Side-chain substitutions in a minibinder against a bacterial HD domain-containing protein

The target, an HD domain-containing protein: MPTLEDAIALAVAAHKGQKDKVGLPYILHPLRVMFRCGDDVERVVAVLHDVVEDTTTTLDELRKQGYAKEIVDAVDAITQRGGESKEDYMQRLVRNSIARRVKLADLEDNMDLRRLPEITERDRARLNRYIKAWQKLKGIEP

The starting 69-residue minibinder: GDDSDDDTDEEDAANEDIVFPALKKIHDAVKSGKMTKAEQAEAHRYYFNKYGGKVFTFAARRLQRELAQ

A model of the two together, with the target as the first chain:
């Protein structure tokens, strides 16, 4: 089975050349999310959590590389699908405990206001959606 | 960084409806010889950066499905 180092290498290669909104390498986000996680299974899922959603990498490629079913299922659960509503996505996500914990770490990285130059009206609306999602996954109603 | 995959369902759908026809035009231009592979890569980077990786990937996979029919 692939190691955490193998997963990091895969994510770096898959995200190579991608930039975040401020022009920094996109890979820094999955790495920060990974560092928020408490064990290596969560860290593997965290560092891979956008590779299927944001790159040509597929779930079948992860299976063929020998990632355990537990890891592949969690990556699948955290990956939004074309044509899927946010509500349906959230329902799939909450049924996978690993994906839920990684999504909490993902939301926490996204809510780190220190990386924003200012808070625009679009940022305010997005942050409110993050807060609601975070509260729902933690079991706290808005 | 900002995570564009937290836009609303309506925003995602609207953006995909912008990106999908653009990717189709780029594909057709490359196939007809009107656009080089280097120009295709630059155009893809523009849409990826402007609309985010999720919307770009959904649009690209939608185009792949259409071309397979």
């Amino acid at each position: 089975m692939p190691t955490l180092e193998d997963a990091i290498a895969l994510a770096v290669a898959a995200h190579k050349g991608q930039k975040d909104k401020v022009g920094l390498p996109y890979i820094l986000h999955p790495l920060r999310v990974m560092f928020r996680c408490g064990d290596d299974v969560e860290r593997v899922v965290a560092v891979l959590h956008d590779v299927v959603e944001d790159t040509t990498t597929t779930l079948d490629e992860l299976r063929k590389q020998g990632y355990a079913k537990e890891i592949v299922d969690a990556v699948d659960a955290i990956t939004q699908r074309g044509g899927e509503s946010k509500e349906d996505y959230m329902q799939r996500l909450v049924r996978n405990s690993i994906a839920r914990r990684v999504k909490l770490a993902d939301l926490e990285d996204n809510m780190d206001l220190r990386r924003l130059p200012e808070i625009t009206e679009r940022d305010r609306a997005r942050l409110n959606r993050y807060i609601k999602a975070w509260q729902k996954l933690k079991g706290i109603e808005p | 960084g900002d995570d564009s995959d937290d836009d609303t369902d309506e925003e995602d759908a609207a953006n995909e409806d912008i990106v999908f026809p653009a990717l189709k035009k780029i594909h057709d231009a490359v196939k007809s010889g009107k656009m080089t592979k280097a120009e295709q890569a630059e155009a893809h980077r523009y849409y990826f950066n402007k609309y985010g990786g999720k919307v770009f990937t959904f649009a690209a996979r939608r185009l792949q499905r259409e071309l397979a029919q």

The target site combines a basic region, including Lys86, Arg122, Arg126 and Arg129, with loops around Gln18, Glu53 and Gln80. The binder meets the basic region with its acidic N-terminal loop and first helix, and the target loops with its second and third helices.

All structures and effects come from comparing computed predictions, and none is measured. Each variant makes one binder substitution in the parent sequence, meaning the best design so far.

1. With Arg45Leu, the binder is predicted to hold the target more loosely. Arg45, in the second helix, has no steady target contact, and the variant cannot be placed reliably, so the contacts leave this loss unexplained.

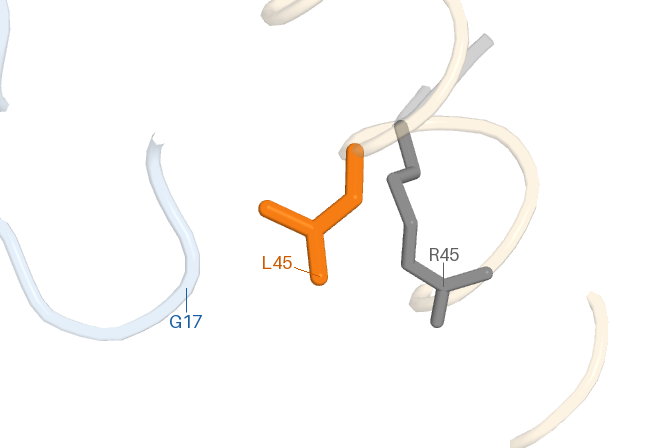
Arg45Leu near target Gly17, with the old side chain gray, the new one orange and the target blue. These views use one predicted model apiece and draw its polar contacts as dashes; the discussion ignores those that don't recur across predictions.

2. When introduced into the third helix, Phe58Arg greatly impairs predicted binding. Phe58 rests against target Gln80, Arg81 and Gly82, whereas the variant has no dependable binding geometry. A flexible, charged chain is presumably a poor replacement for a flat ring on this loop.

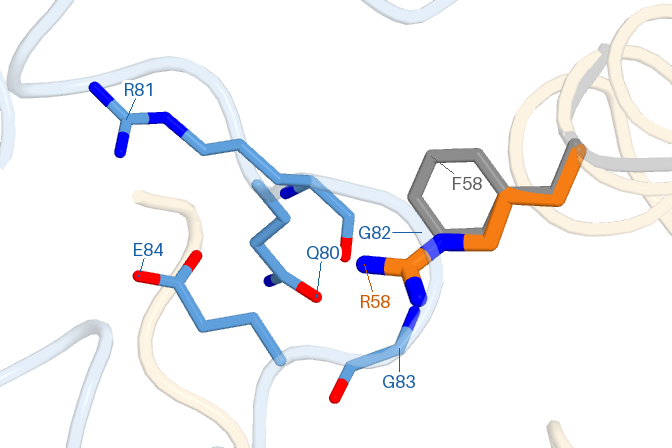
Phe58Arg, overlaid on the parent pose, with target Gln80 to Glu84.

3. Asp6Ile is expected to leave the binder far less tightly bound. From the N-terminal loop, Asp6 touches target Arg126 and hydrogen-bonds to Tyr130, while its backbone bonds to Arg129. The variant's placement is uncertain, but isoleucine offers neither side-chain hydrogen bonding nor a charge suited to these basic surroundings.

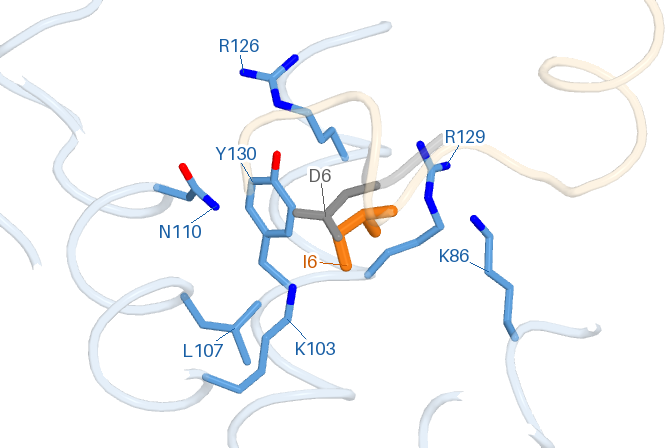
Asp6Ile among target residues including Arg126, Arg129 and Tyr130.

4. For Thr8Glu, the prediction is looser binding. Thr8, in the same loop, lies against target Arg129, and no reliable arrangement emerges with glutamate. A nearby arginine is apparently no guarantee that another acid will help.

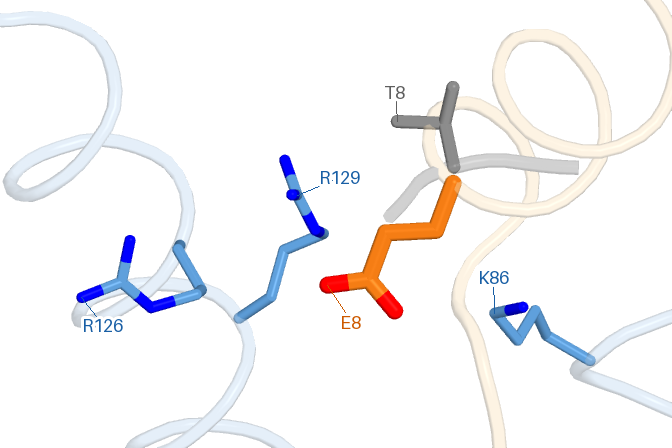
Thr8Glu, overlaid on the parent pose, with target Lys86, Arg126 and Arg129.

5. Placed in the third helix, Thr57Leu severely impairs modelled binding. Thr57 sits against target Glu53 and hydrogen-bonds to its backbone. The variant cannot be positioned with confidence, and this comparison alone does not separate loss of the hydroxyl from the change in size and shape.

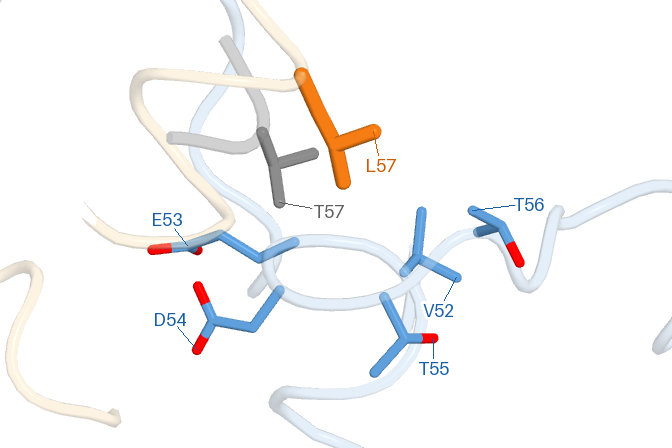
Thr57Leu beside target Val52 to Thr56.

6. Phe48Thr is predicted to leave the binder much more tightly bound. Both side chains meet target Gln18 from the second helix. Binder Asn49 gains a hydrogen bond to the backbone of target Gly17, while binder Thr8 loses contact with target Arg129. The smaller residue may let the helix settle better against the loop. This variant becomes the parent sequence.

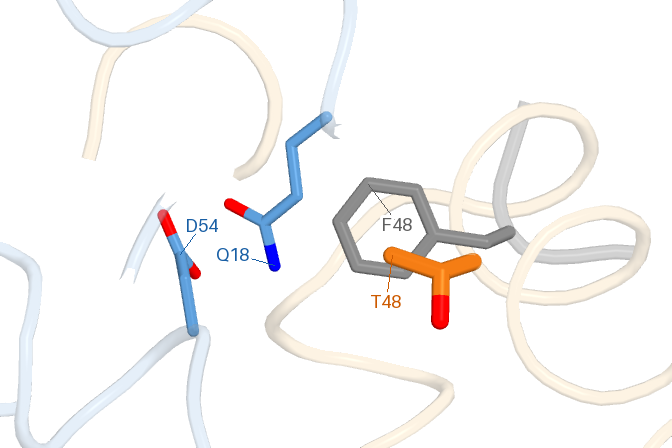
Phe48Thr with target Gln18 and Asp54.

7. With Phe58Leu, computed binding is far looser. The ring's fit against target Gln80 to Gly82 gives way to an uncertain placement. Since leucine is also nonpolar, hydrophobicity alone seems insufficient here.

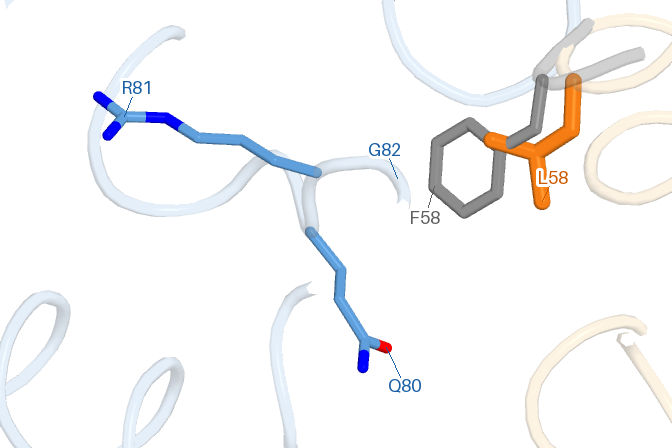
Phe58Leu with target Gln80, Arg81 and Gly82.

8. Introduced into the N-terminal loop, Asp3Ile has essentially no effect on predicted binding. Asp3 only grazes the target, whereas isoleucine contacts target Lys21, Asn110, Arg115 and Arg126 and bonds to Asn110 through its backbone. However, binder Ser4 loses its hydrogen bond to target Glu53, and binder Asp5 its salt bridge to target Lys103. Gains and losses may cancel, and the parent sequence stays.

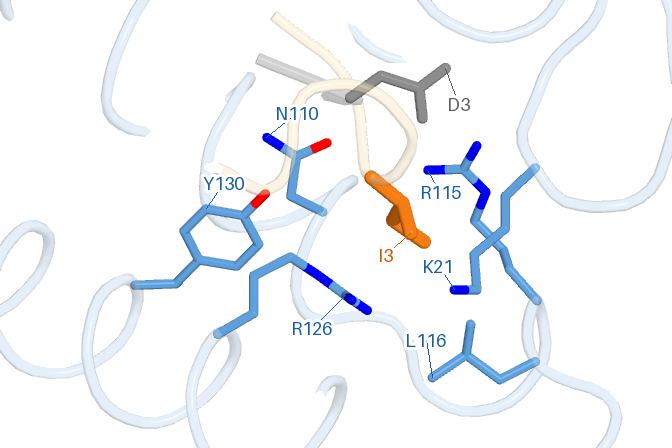
Asp3Ile, with the parent overlaid on the new pose, near target Lys21, Asn110, Arg115 and Arg126.

9. Gly1Asn is expected to leave binding about as tight. The binder's first residue trades a backbone hydrogen bond to target Asp50 for one to the backbone of target Lys19. Binder Asp3 gains a salt bridge to target Lys103 but approaches the like charges of Asp50 and Asp106. The exchange appears even and is not kept.

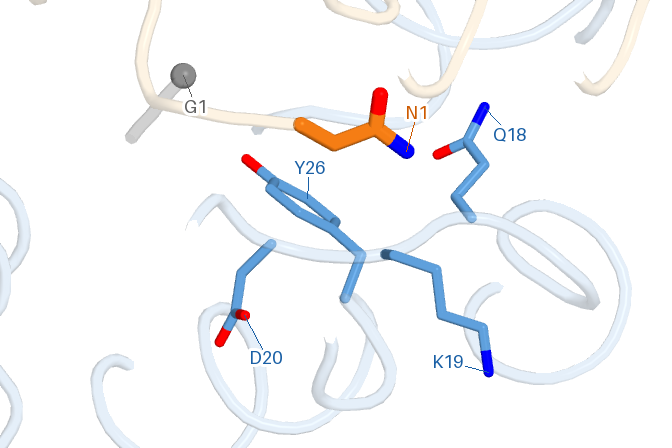
Gly1Asn, with the parent overlaid on the new pose, near target Gln18, Lys19, Asp20 and Tyr26.

10. With Ala60Tyr, the binder is predicted to hold the target more tightly. Ala60, in the third helix, makes no consistent contact, while tyrosine reaches target Thr56, plausibly covering more surface. The binder's N-terminal contacts also shift, with Gly1 bonding to target His29 and Asn110. Tyr60 joins Thr48 in the parent sequence.

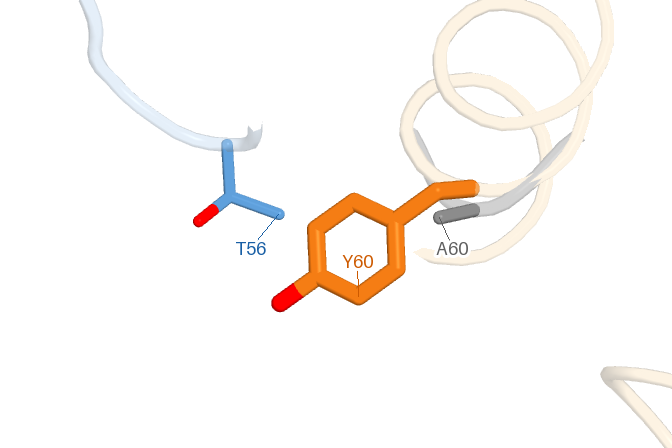
Ala60Tyr with target Thr56.

11. When made in the third helix, Arg61Met greatly impairs computed binding. Arg61 hydrogen-bonds to the backbone of target Val52, Thr55 and Thr57 and leans on Val52. The variant has no trustworthy placement, probably because methionine, though long, cannot donate those bonds.

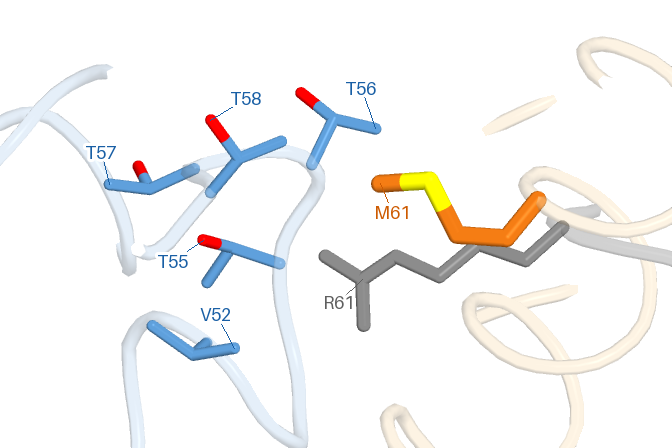
Arg61Met with target Val52 and Thr55 to Thr58.

12. Thr57Val is predicted to leave the binder about as tightly bound. Valine gives up the hydrogen bond to target Glu53 but still fits against Glu53, Asp54 and Thr55. Given leucine's large loss, a compact, beta-branched shape seems to matter more than the hydroxyl. The parent sequence keeps threonine.

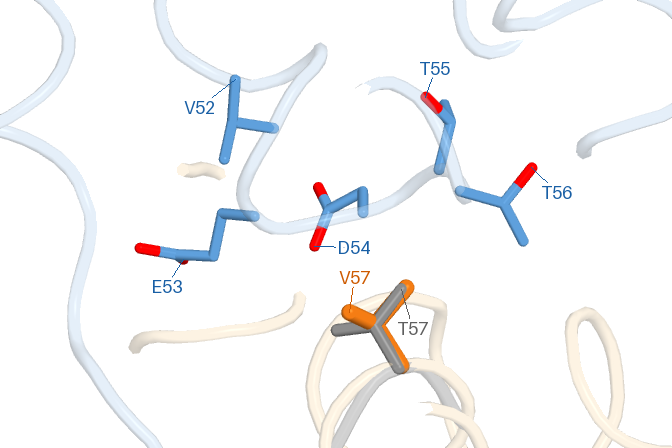
Thr57Val beside target Val52 to Thr56.

13. For Phe58Asp, modelled binding is looser. Aspartate merely brushes target Gly82, where the ring covers Gln80 to Gly82, and binder Lys54 loses its hydrogen bond to target Gln80. Lost ring packing again seems responsible, perhaps softened by new contacts such as a salt bridge from binder Asp6 to target Arg122.

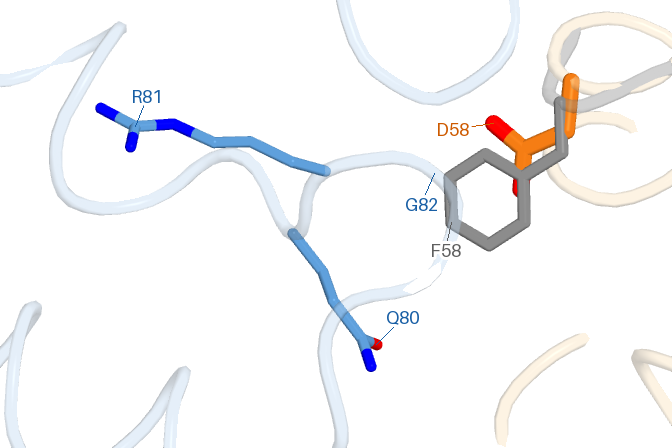
Phe58Asp with target Gln80, Arg81 and Gly82.

14. Introduced into the first helix, Leu23Ala sharply impairs predicted binding. Neither residue steadily touches the target, yet binder Thr57 loses contact with target Asp54 and Thr55, while binder His44 and Arg45 pick up target Thr56 and Gly17, respectively. Leucine may support the arrangement of the binder's helices.

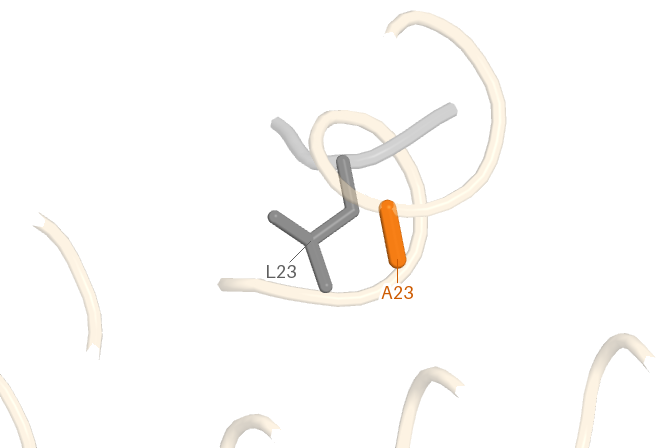
Leu23Ala, with no target residue near enough to draw.

15. Asp3Lys is expected to leave binding roughly unchanged. Both residues lie against target Lys21 despite their opposite charges, suggesting that charge matters little at this loop position. Aspartate is retained.

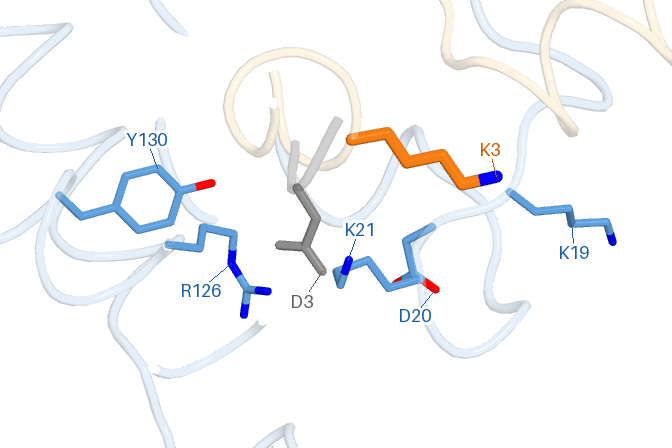
Asp3Lys with target Lys19, Asp20, Lys21, Arg126 and Tyr130.

16. With Arg45Leu on the current parent sequence, predicted binding is tighter, and the substitution is kept. Arginine has no lasting contact, whereas leucine settles against target Gly17 and Gln18, and the binder's N-terminal contacts shift again. The same substitution is unfavorable in variant 1, before Thr48 and Tyr60 are present. Thr48, a helical turn away, may make room for leucine, although no variant isolates its part.

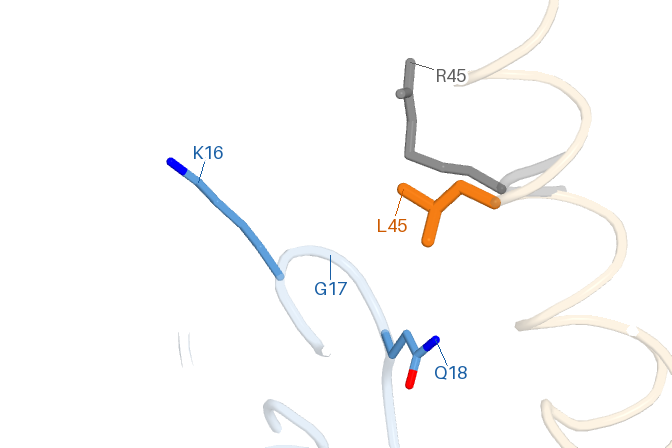
Arg45Leu with target Lys16, Gly17 and Gln18.

The best design combines Arg45Leu, Phe48Thr and Ala60Tyr, and is predicted to bind far better than the start: GDDSDDDTDEEDAANEDIVFPALKKIHDAVKSGKMTKAEQAEAHLYYTNKYGGKVFTFAYRRLQRELAQ

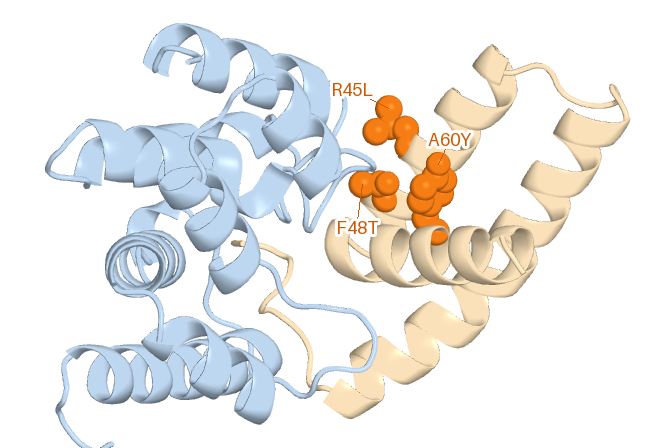
The final complex, with the target pale blue, the binder pale orange and side chains that differ from the start as orange spheres.

Against this target, the predictions favor an acidic binder segment facing the basic region. Asp6 is sensitive to replacement by isoleucine, while Asp7, Asp9, Glu11 and Asp12 form modelled salt bridges but are untested. Binder positions 1 and 3 tolerate the changes tried without benefit.

On the binder's third helix, the predictions favor a small beta-branched residue at 57, aromatic rings at 58 and 60, and arginine at 61 to bond with the target backbone. On the second helix they favor compact threonine at 48 and, with Thr48 and Tyr60 present, leucine at 45. They argue against glutamate at 8, leucine at 57, removing the ring at 58 or the hydrogen-bond donors at 61, and trimming Leu23, even though it lies away from the interface.